Q: The target is a MurR/RpiR family transcriptional regulator from Pseudomonadota: MKLLFQSTVSQQASLFAQLEDGSQRLSKNQRVLAKYILEHYQGVVFSTVKQLSRDAGVSEATIVRFAKALNFKGYPGLQKEIRRIVRADLKGTERFKLTYALPEPARKGPLSAIIEKEIENISTLQETLDQKAFHQAVAAMRDASEIIVVGTRSTASLARHLWFGLDKIGLKVTRHLAITTETYDQLARLTRGACLVVIGFPRYLRELVELLEFAKEHGIRTLTITDSRFSALRGDISLYAPAESATFVAAHGAPLILINGLLHEVSAMDKTRTLKALNRFEAVAESNGYFHAA

The starting design is a 77-residue minibinder: MKSREVVFIAEAEDFLFLVLVEISPEGRRKALDWLPIPKSHPNYDREKTIAEVKRTEPDAVVADPEEVVEVLSLIYS

Backbone model:
């Protein structure tokens, strides 16, 4: 029941949605703490465990167990994630204004700042990628009878990229760069063994959440590519790539690299199919003169 | 003497910034983390936000307008 909480962050943020849901893993006192955090996050993000214990009316041990139950390295890790979620929830206009709200000397020229942030995202991807989930995603796509790739608005380019790579290496794949009734009609016709891939980042689109729920109800295996384990975009397999941006446009460097890694590993699992598909692709290019001759 | 951590509240045109600043015994300042609170947020309330921060961080400092630029410059130092 969400009527007891008032939150100033997006209801789409998965961490806060999990806190509101009151999952069976949360004790009574942990639910009290969750409610307090949702209502008072601005004070919580920099408070000590002792202060939060006093203010929320729960023991310090409860706070430590709460952070651990959410798989954080402790309370400071939880605080850092809350701050990240708040930044990720900024509207496009707010993100634009933030880009120019900081003093000019604090910013190394805009391109350099963008590059540095993308490199940071890529480094974080390298350090935090769940290798087990990554290999499960590769296997799911390799073994799928057909693959549906969905990404809309700013993630449409990522979906197009993944789709083209999968098609080129010989997999049966379609793409939806916009969700329509035809998207749902195709999903409803899918046979067992199909895989739906959904690509999305904050602020999470309701249409993507609803598509994933539909797929679950229809027994369709789902893979999501999203920003963090607290994403509203939850699949049977979820892969995470950092996407924090130093500007108002989406930061898709790390997500793109993750997709290229997926394509590489899927191709490597059946080199014969891949080579045959690439040879067919080259034959068409040659017979139709695709490339400019120097 | 040891370093201490102080939350600075720095008000800009479209945001209220919370900046966690480490201050060395020599007075050198370094931003450890920060949070932009957009004034356009439906539930934004400057005085309520400041009060909430000071309730948990009594030593929090509301930066004078002249100091806002200096505090925000720490974010990328």
């Amino acid at each position: 029941m969400k009527l007891l909480f008032q939150s100033t962050v997006s209801q789409q943020a998965s961490l806060f949605a999990q806190l509101e849901d009151g999952s069976q893993r949360l004790s009574k006192n942990q639910r009290v703490l969750a409610k307090y955090i949702l209502e008072h996050y601005q004070g919580v993000v920099f408070s000590t465990v002792k202060q939060l214990s006093r203010d929320a009316g729960v023991s310090e041990a409860t706070i430590v167990r709460f952070a651990k139950a959410l798989n954080f390295k402790g309370y400071p890790g939880l605080q850092k994630e809350i701050r990240r979620i708040v930044r990720a929830d900024l509207k496009g206009t707010e993100r634009f204004k933030l880009t120019y709200a900081l003093p000019e000397p604090a910013r190394k020229g805009p391109l350099s700042a963008i590059i540095e942030k993308e490199i940071e995202n890529i480094s974080t991807l390298q350090e935090t990628l769940d290798q087990k989930a990554f290999h499960q995603a590769v296997a799911a796509m390799r073994d799928a009878s057909e693959i549906i790739v969905v990404g809309t608005r700013s993630t449409a380019s990522l979906a197009r990229h993944l789709w083209f790579g999968l098609d080129k290496i010989g997999l049966k794949v379609t793409r939806h760069l916009a969700i329509t009734t035809e998207t749902y009609d195709q999903l409803a016709r899918l046979t067992r063994g199909a895989c739906l891939v959904v690509i999305g980042f904050p602020r999470y689109l309701r249409e993507l959440v609803e598509l994933l729920e539909f797929a679950k109800e229809h027994g369709i295996r789902t893979l999501t590519i999203t920003d963090s384990r607290f994403s509203a975009l939850r699949g049977d397999i979820s892969l995470y790539a950092p996407a924090e941006s130093a500007t108002f446009v989406a930061a898709h460097g790390a997500p793109l690299i993750l997709i290229n890694g997926l394509l590489h590993e899927v191709s490597a699992m059946d080199k014969t199919r891949t080579l045959k598909a690439l040879n067919r692709f080259e034959a068409v290019a040659e017979s139709n003169g695709y490339f400019h001759a120097a | 003497m040891k370093s201490r951590e102080v939350v600075f509240i720095a008000e800009a045109e479209d945001f209220l910034f919370l900046v966690l600043v480490e201050i060395s015994p020599e007075g050198r300042r370094k931003a450890l983390d920060w949070l932009p609170i957009p004034k356009s947020h439906p539930n934004y309330d400057r005085e309520k936000t400041i009060a909430e921060v000071k309730r948990t961080e009594p030593d929090a400092v509301v930066a004078d307008p002249e100091e806002v630029v200096e505090v925000l410059s720490l974010i990328y130092s």

Where do they meet?

A: Binder strands cover target F46 and the stretch from R83 to L102. The binder's first helix lies by target Y36, H40 and G43, and its second by L102 and P103. All structures and binding effects here are computed, not measured.

Q: What does F17L do in the first round? Binder F17, on strand 2, rests against target L98, A101 and L102.

A: Predicted binding is about level, so the parent sequence, the best design so far, stays. Leucine only grazes L98 and L102, suggesting that the ring's fuller contact is dispensable.

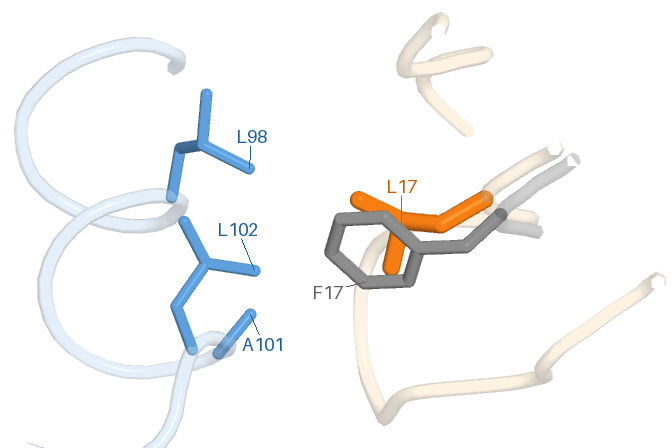
F17L, with the old side chain gray, the new one orange, and target L98, A101 and L102 blue. In every panel, a dashed line is a polar contact in that particular model; a bond that most other predictions lack is treated as absent in the text.

Q: And F17Y, at that same patch?

A: It is predicted to bind worse and is dropped. No reliable pose emerges, though the added hydroxyl may be a poor match for these nonpolar neighbors.

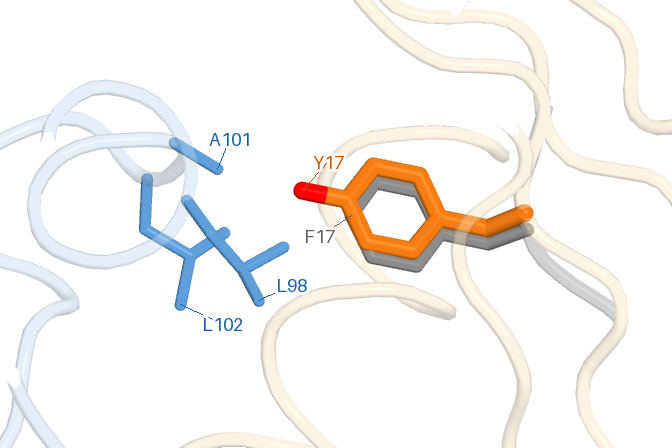
F17Y beside target L98, A101 and L102.

Q: On strand 3, binder P38 touches target L90 and E94. What about P38V?

A: That is a large predicted loss, and the binder cannot be placed with confidence. Proline's restricted backbone may help shape this part of the strand, and P38 stays.

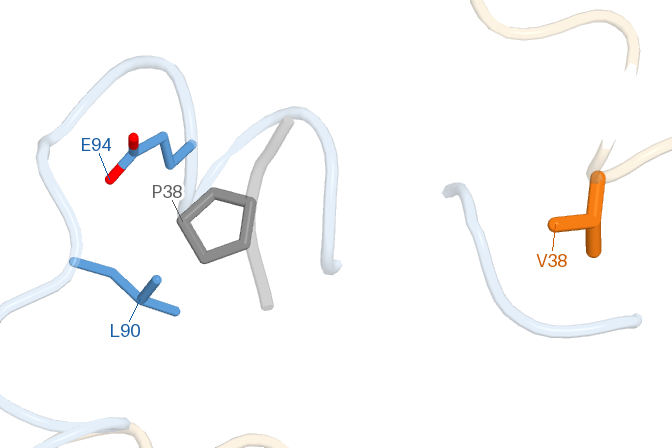
P38V laid onto the parent's pose, with target L90 and E94.

Q: Binder loop residue E57 brushes target F46, S47 and T48. How does E57N fare?

A: It comes out ahead in the prediction and enters the parent sequence. Asparagine hydrogen-bonds to the target backbone at G43 and S47, while binder P58 gains contact with target Q51. The shorter, neutral amide probably fits this backbone better, and unlike a carboxylate it can donate hydrogen bonds.

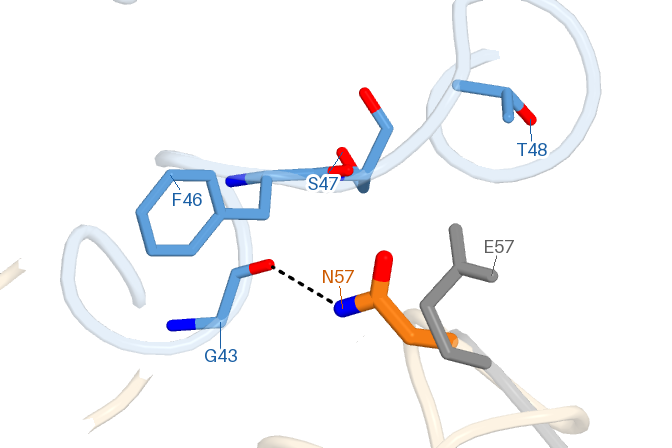
E57N with target G43, F46, S47 and T48.

Q: What about R55I, on helix 1, where the arginine hydrogen-bonds to target Y36?

A: The prediction hardly moves, and arginine stays. Isoleucine only skims target Y36, Q51 and D55, while binder T56 picks up contact with Y36. The hydrogen bond seems either minor or compensated for.

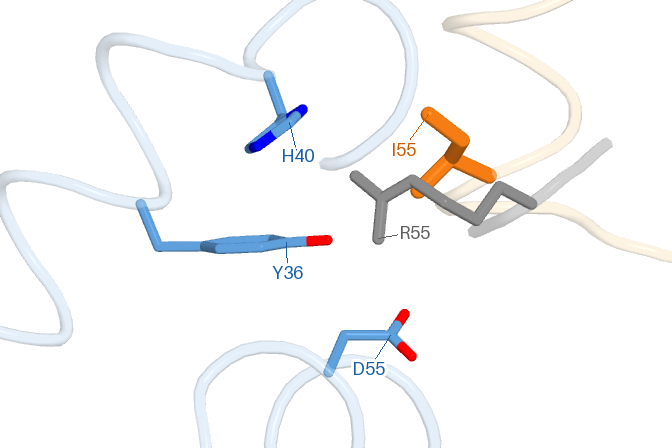
R55I with target Y36, H40 and D55.

Q: Its neighbor T56 lies against target G43 and hydrogen-bonds to its backbone. What does T56F do?

A: It is predicted to boost binding and is carried forward. The ring reaches target Y36, H40, G43, V44 and D55, and that broad packing likely outweighs the lost hydrogen bond. Elsewhere, binder D33 gains contact with target F46, and binder H41 leaves target T8.

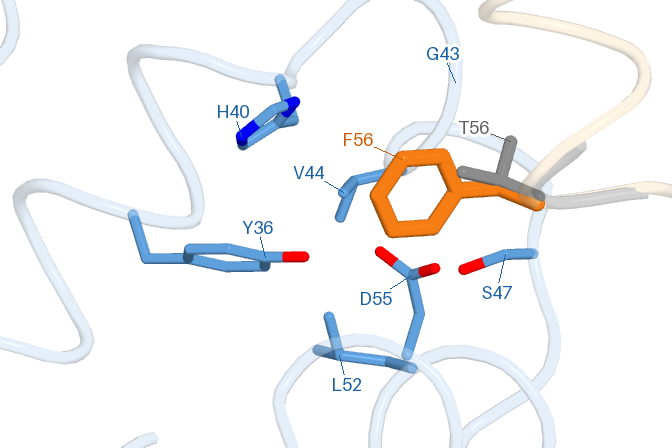
T56F among target Y36, H40, G43, V44, S47, L52 and D55.

Q: And N43D, in a binder loop that just reaches target S7?

A: Predicted binding is essentially unchanged, so the edit is not kept. Aspartate finds no lasting target contact, which suggests a peripheral position.

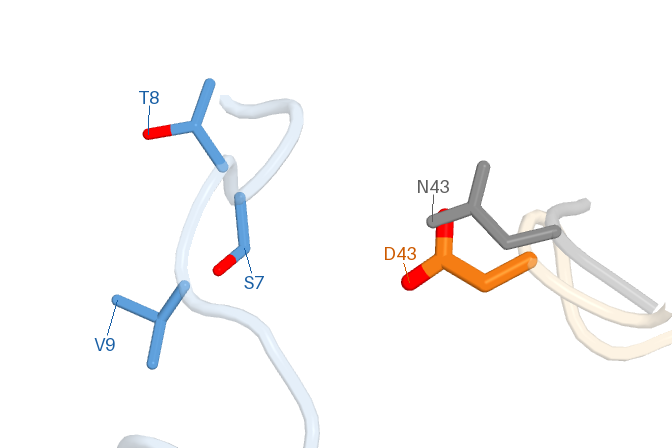
N43D near target S7, T8 and V9.

Q: Binder F15, on strand 2, sits against target E94, K97, L98 and A101. What happens with F15E?

A: The variant is a far poorer predicted binder and is set aside. It adopts a different pose, with the glutamate forming a salt bridge to target R83. A charged group presumably cannot replace the ring's packing along the target helix.

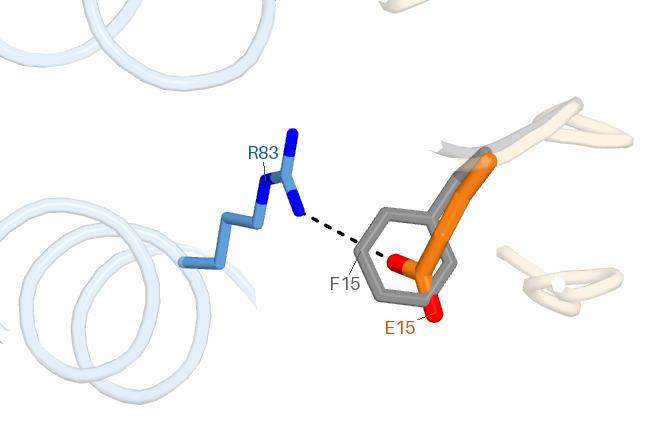
F15E with target R83, the old binder laid onto the new pose.

Q: The next round is F15H/P38N/T49V/Y76W. Binder F15 and P38 have the contacts already described, T49 on helix 1 grazes target Q42, and loop residue Y76 covers target L102, P103 and P105. How does it fare?

A: It comes out far behind in the prediction, with no trustworthy pose, and nothing is kept. The earlier rounds make the edits at 15 and 38 plausible causes, but their effects cannot be separated from the others.

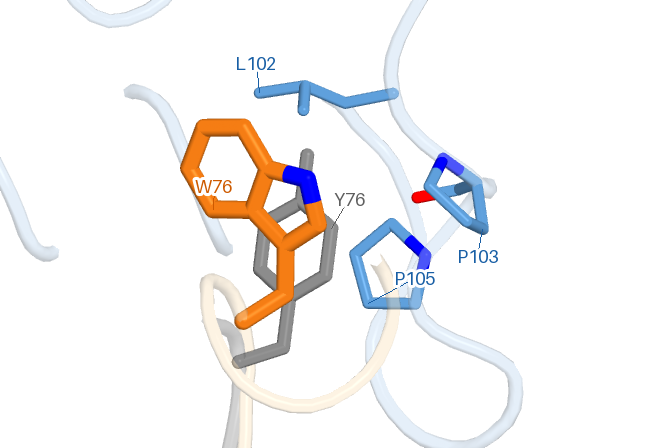
Y76W laid onto the parent's pose, with target L102, P103 and P105.

Q: What about A12K/L18Q/I37E/H41N? On the binder's strands, A12 has no stable target partner, L18 touches target F46, and I37 touches target Q42. Binder loop residue H41 skims target Q11 and E94.

A: Together they give a predicted gain and form the new parent sequence. Lysine hydrogen-bonds to the backbone of target A101. Glutamine keeps the F46 contact and bonds to the backbone of target Q42, glutamate hydrogen-bonds to target Y41 and Q42, and asparagine only brushes E94. The added hydrogen bonds may explain the gain, though no single edit can take the credit.

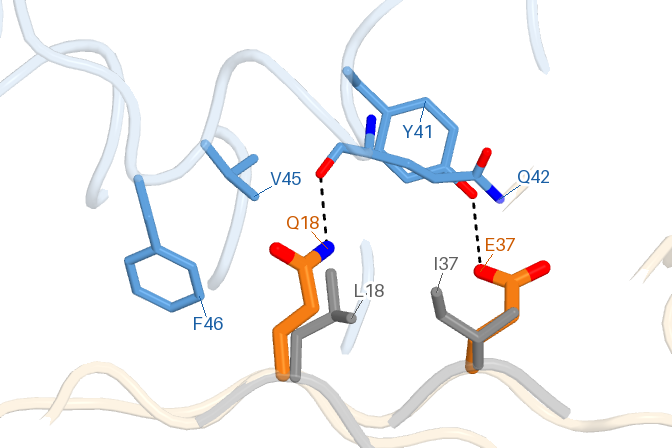
L18Q/I37E with target Y41, Q42, V45 and F46.

Q: And V7L/V68A? Binder V7, on strand 1, touches target F46, while V68, on helix 2, makes no consistent target contact.

A: The pair is predicted to bind better, and both edits are kept. Leucine still meets F46, and alanine stays off the interface. Binder I75 and Y76 gain contact with target L102 and A246, respectively, while some packing against target A101 and F46 is lost elsewhere. Leucine may fit better, or alanine may let helix 2 settle differently; the contacts do not decide it.

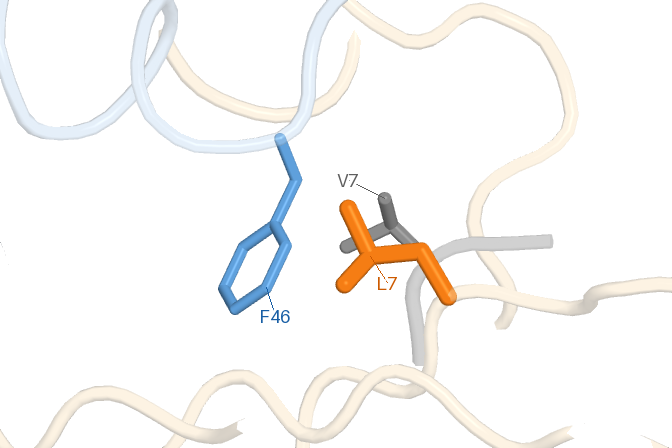
V7L beside target F46.

Q: What if that leucine against target F46 changes again, in L7R?

A: That is predicted to diminish binding, so leucine stays. Arginine still touches F46 and hydrogen-bonds to the target backbone at Q42 and G43. However, binder N57 loses its bonds to the target backbone, and binder F56 loses target Y36. The new contacts appear to cost more valuable ones nearby.

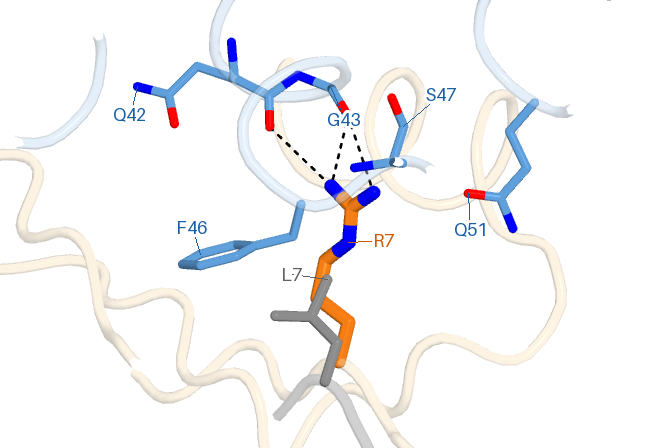
L7R with target Q42, G43, F46, S47 and Q51.

Q: On helix 2, binder V69 leans on target P103. What does V69F do?

A: It roughly ties in the prediction, and valine remains. The ring meets the same proline, and binder P36 gains contact with target L98, but the extra bulk seems to offer little.

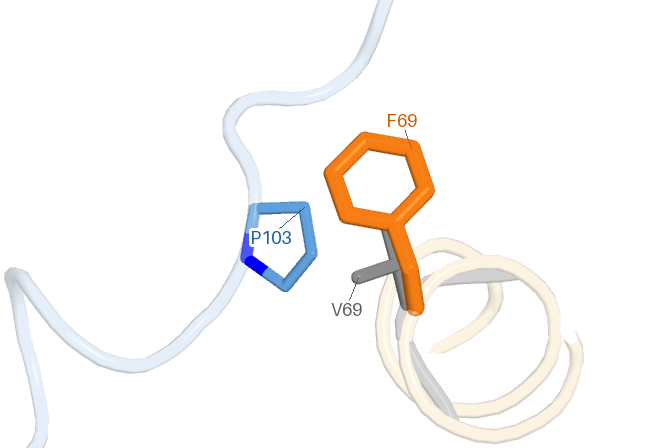
V69F beside target P103.

Q: Binder loop residue E13 lies against target A101. How about E13Q?

A: Predicted binding holds steady, leaving the parent sequence as it is. Glutamine keeps that contact and adds a hydrogen bond to the A101 backbone, so the negative charge appears unnecessary.

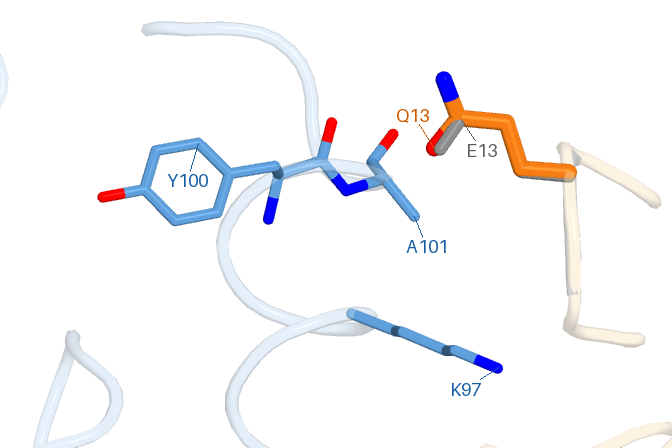
E13Q with target K97, Y100 and A101.

Q: And E13L, at the same contact?

A: This brings a large predicted loss and is dropped. No dependable pose is available to explain it. Since glutamate and glutamine both serve, the loop may need a polar side chain here.

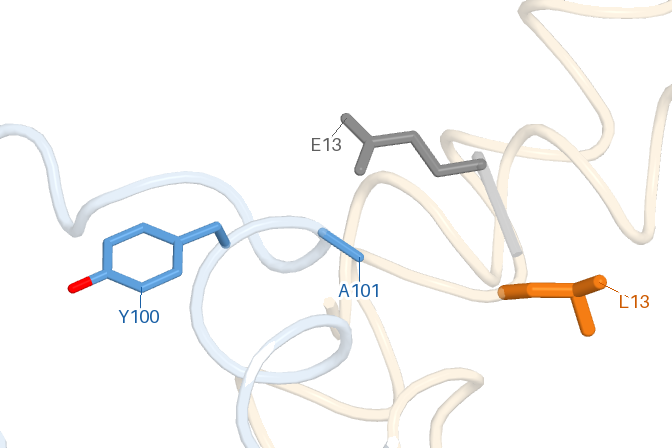
E13L laid onto the parent's pose, with target Y100 and A101.

Q: On strand 1, binder K12 hydrogen-bonds to the backbone of target A101. What does K12R change?

A: Very little in predicted binding, so lysine stays. Arginine keeps the bond and touches target P103, while binder F56 loses contact with target S47. Either long, positively charged donor seems adequate.

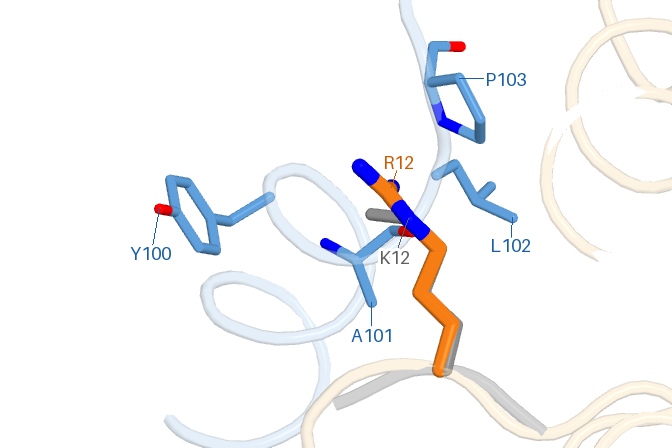
K12R with target Y100, A101, L102 and P103.

Q: What about K12M/P36E/N41S/P58G? Besides that lysine's bond, binder P36 on strand 3 touches target R87, and binder loop residues N41 and P58 touch target T8 and Q51, respectively.

A: The variant is predicted to bind far worse and is discarded. Its placement is uncertain. Removing prolines may loosen the backbone, and methionine cannot make lysine's side-chain hydrogen bond, but no one cause is isolated.

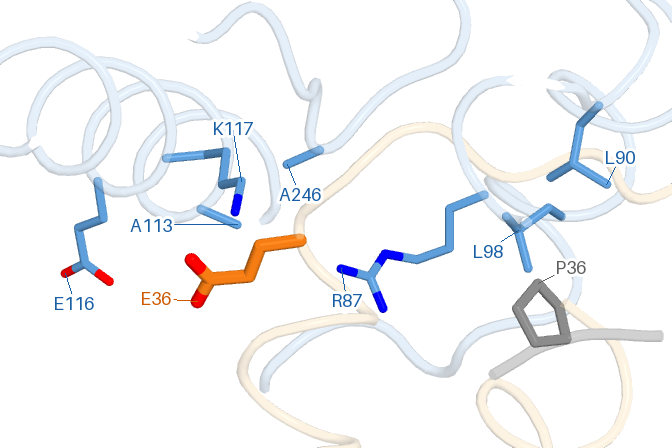
P36E laid onto the parent's pose, with target R87, L90, L98, A113, E116, K117 and A246.

Q: Which design is best overall?

A: The one carrying V7L/A12K/L18Q/I37E/H41N/T56F/E57N/V68A, a far better predicted binder than the start, with a confidently modelled interface: MKSREVLFIAEKEDFLFQVLVEISPEGRRKALDWLPEPKSNPNYDREKTIAEVKRFNPDAVVADPEEAVEVLSLIYS

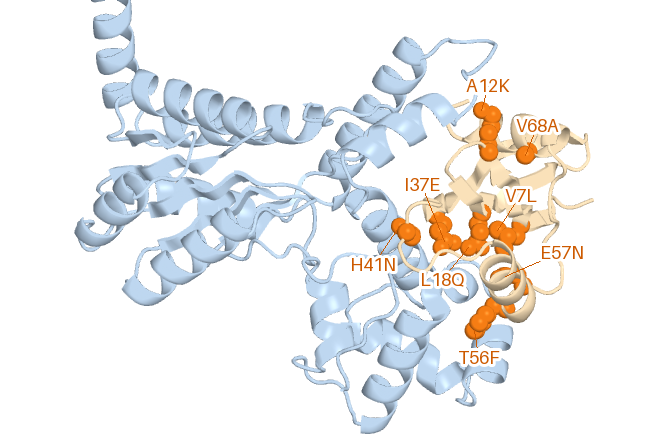
The whole final complex, with the target pale blue, the binder pale orange, and side chains that differ from the start as orange spheres.

Q: So what does this target want from a binder?

A: The predictions favor phenylalanine at binder position 15, against the target helix from E94 to A101, and at 56, beside target Y36, H40 and V44. They also favor asparagine at 57, bonding to the target backbone, and proline at 38. Binder position 17 suits a nonpolar side chain, and 13 a polar one.

With less certainty, because the edits come in groups, they favor leucine at binder position 7 against target F46, a long hydrogen-bond donor at 12, and polar partners for target Q42 at 18 and 37. Binder D33 forms salt bridges with target R83 and R87, though no edit tests their importance.

On the binder, the predictions argue against negative charge at 15, tyrosine at 17, leucine at 13, valine at 38, and arginine at 7, whose new hydrogen bonds come with the loss of those made by N57.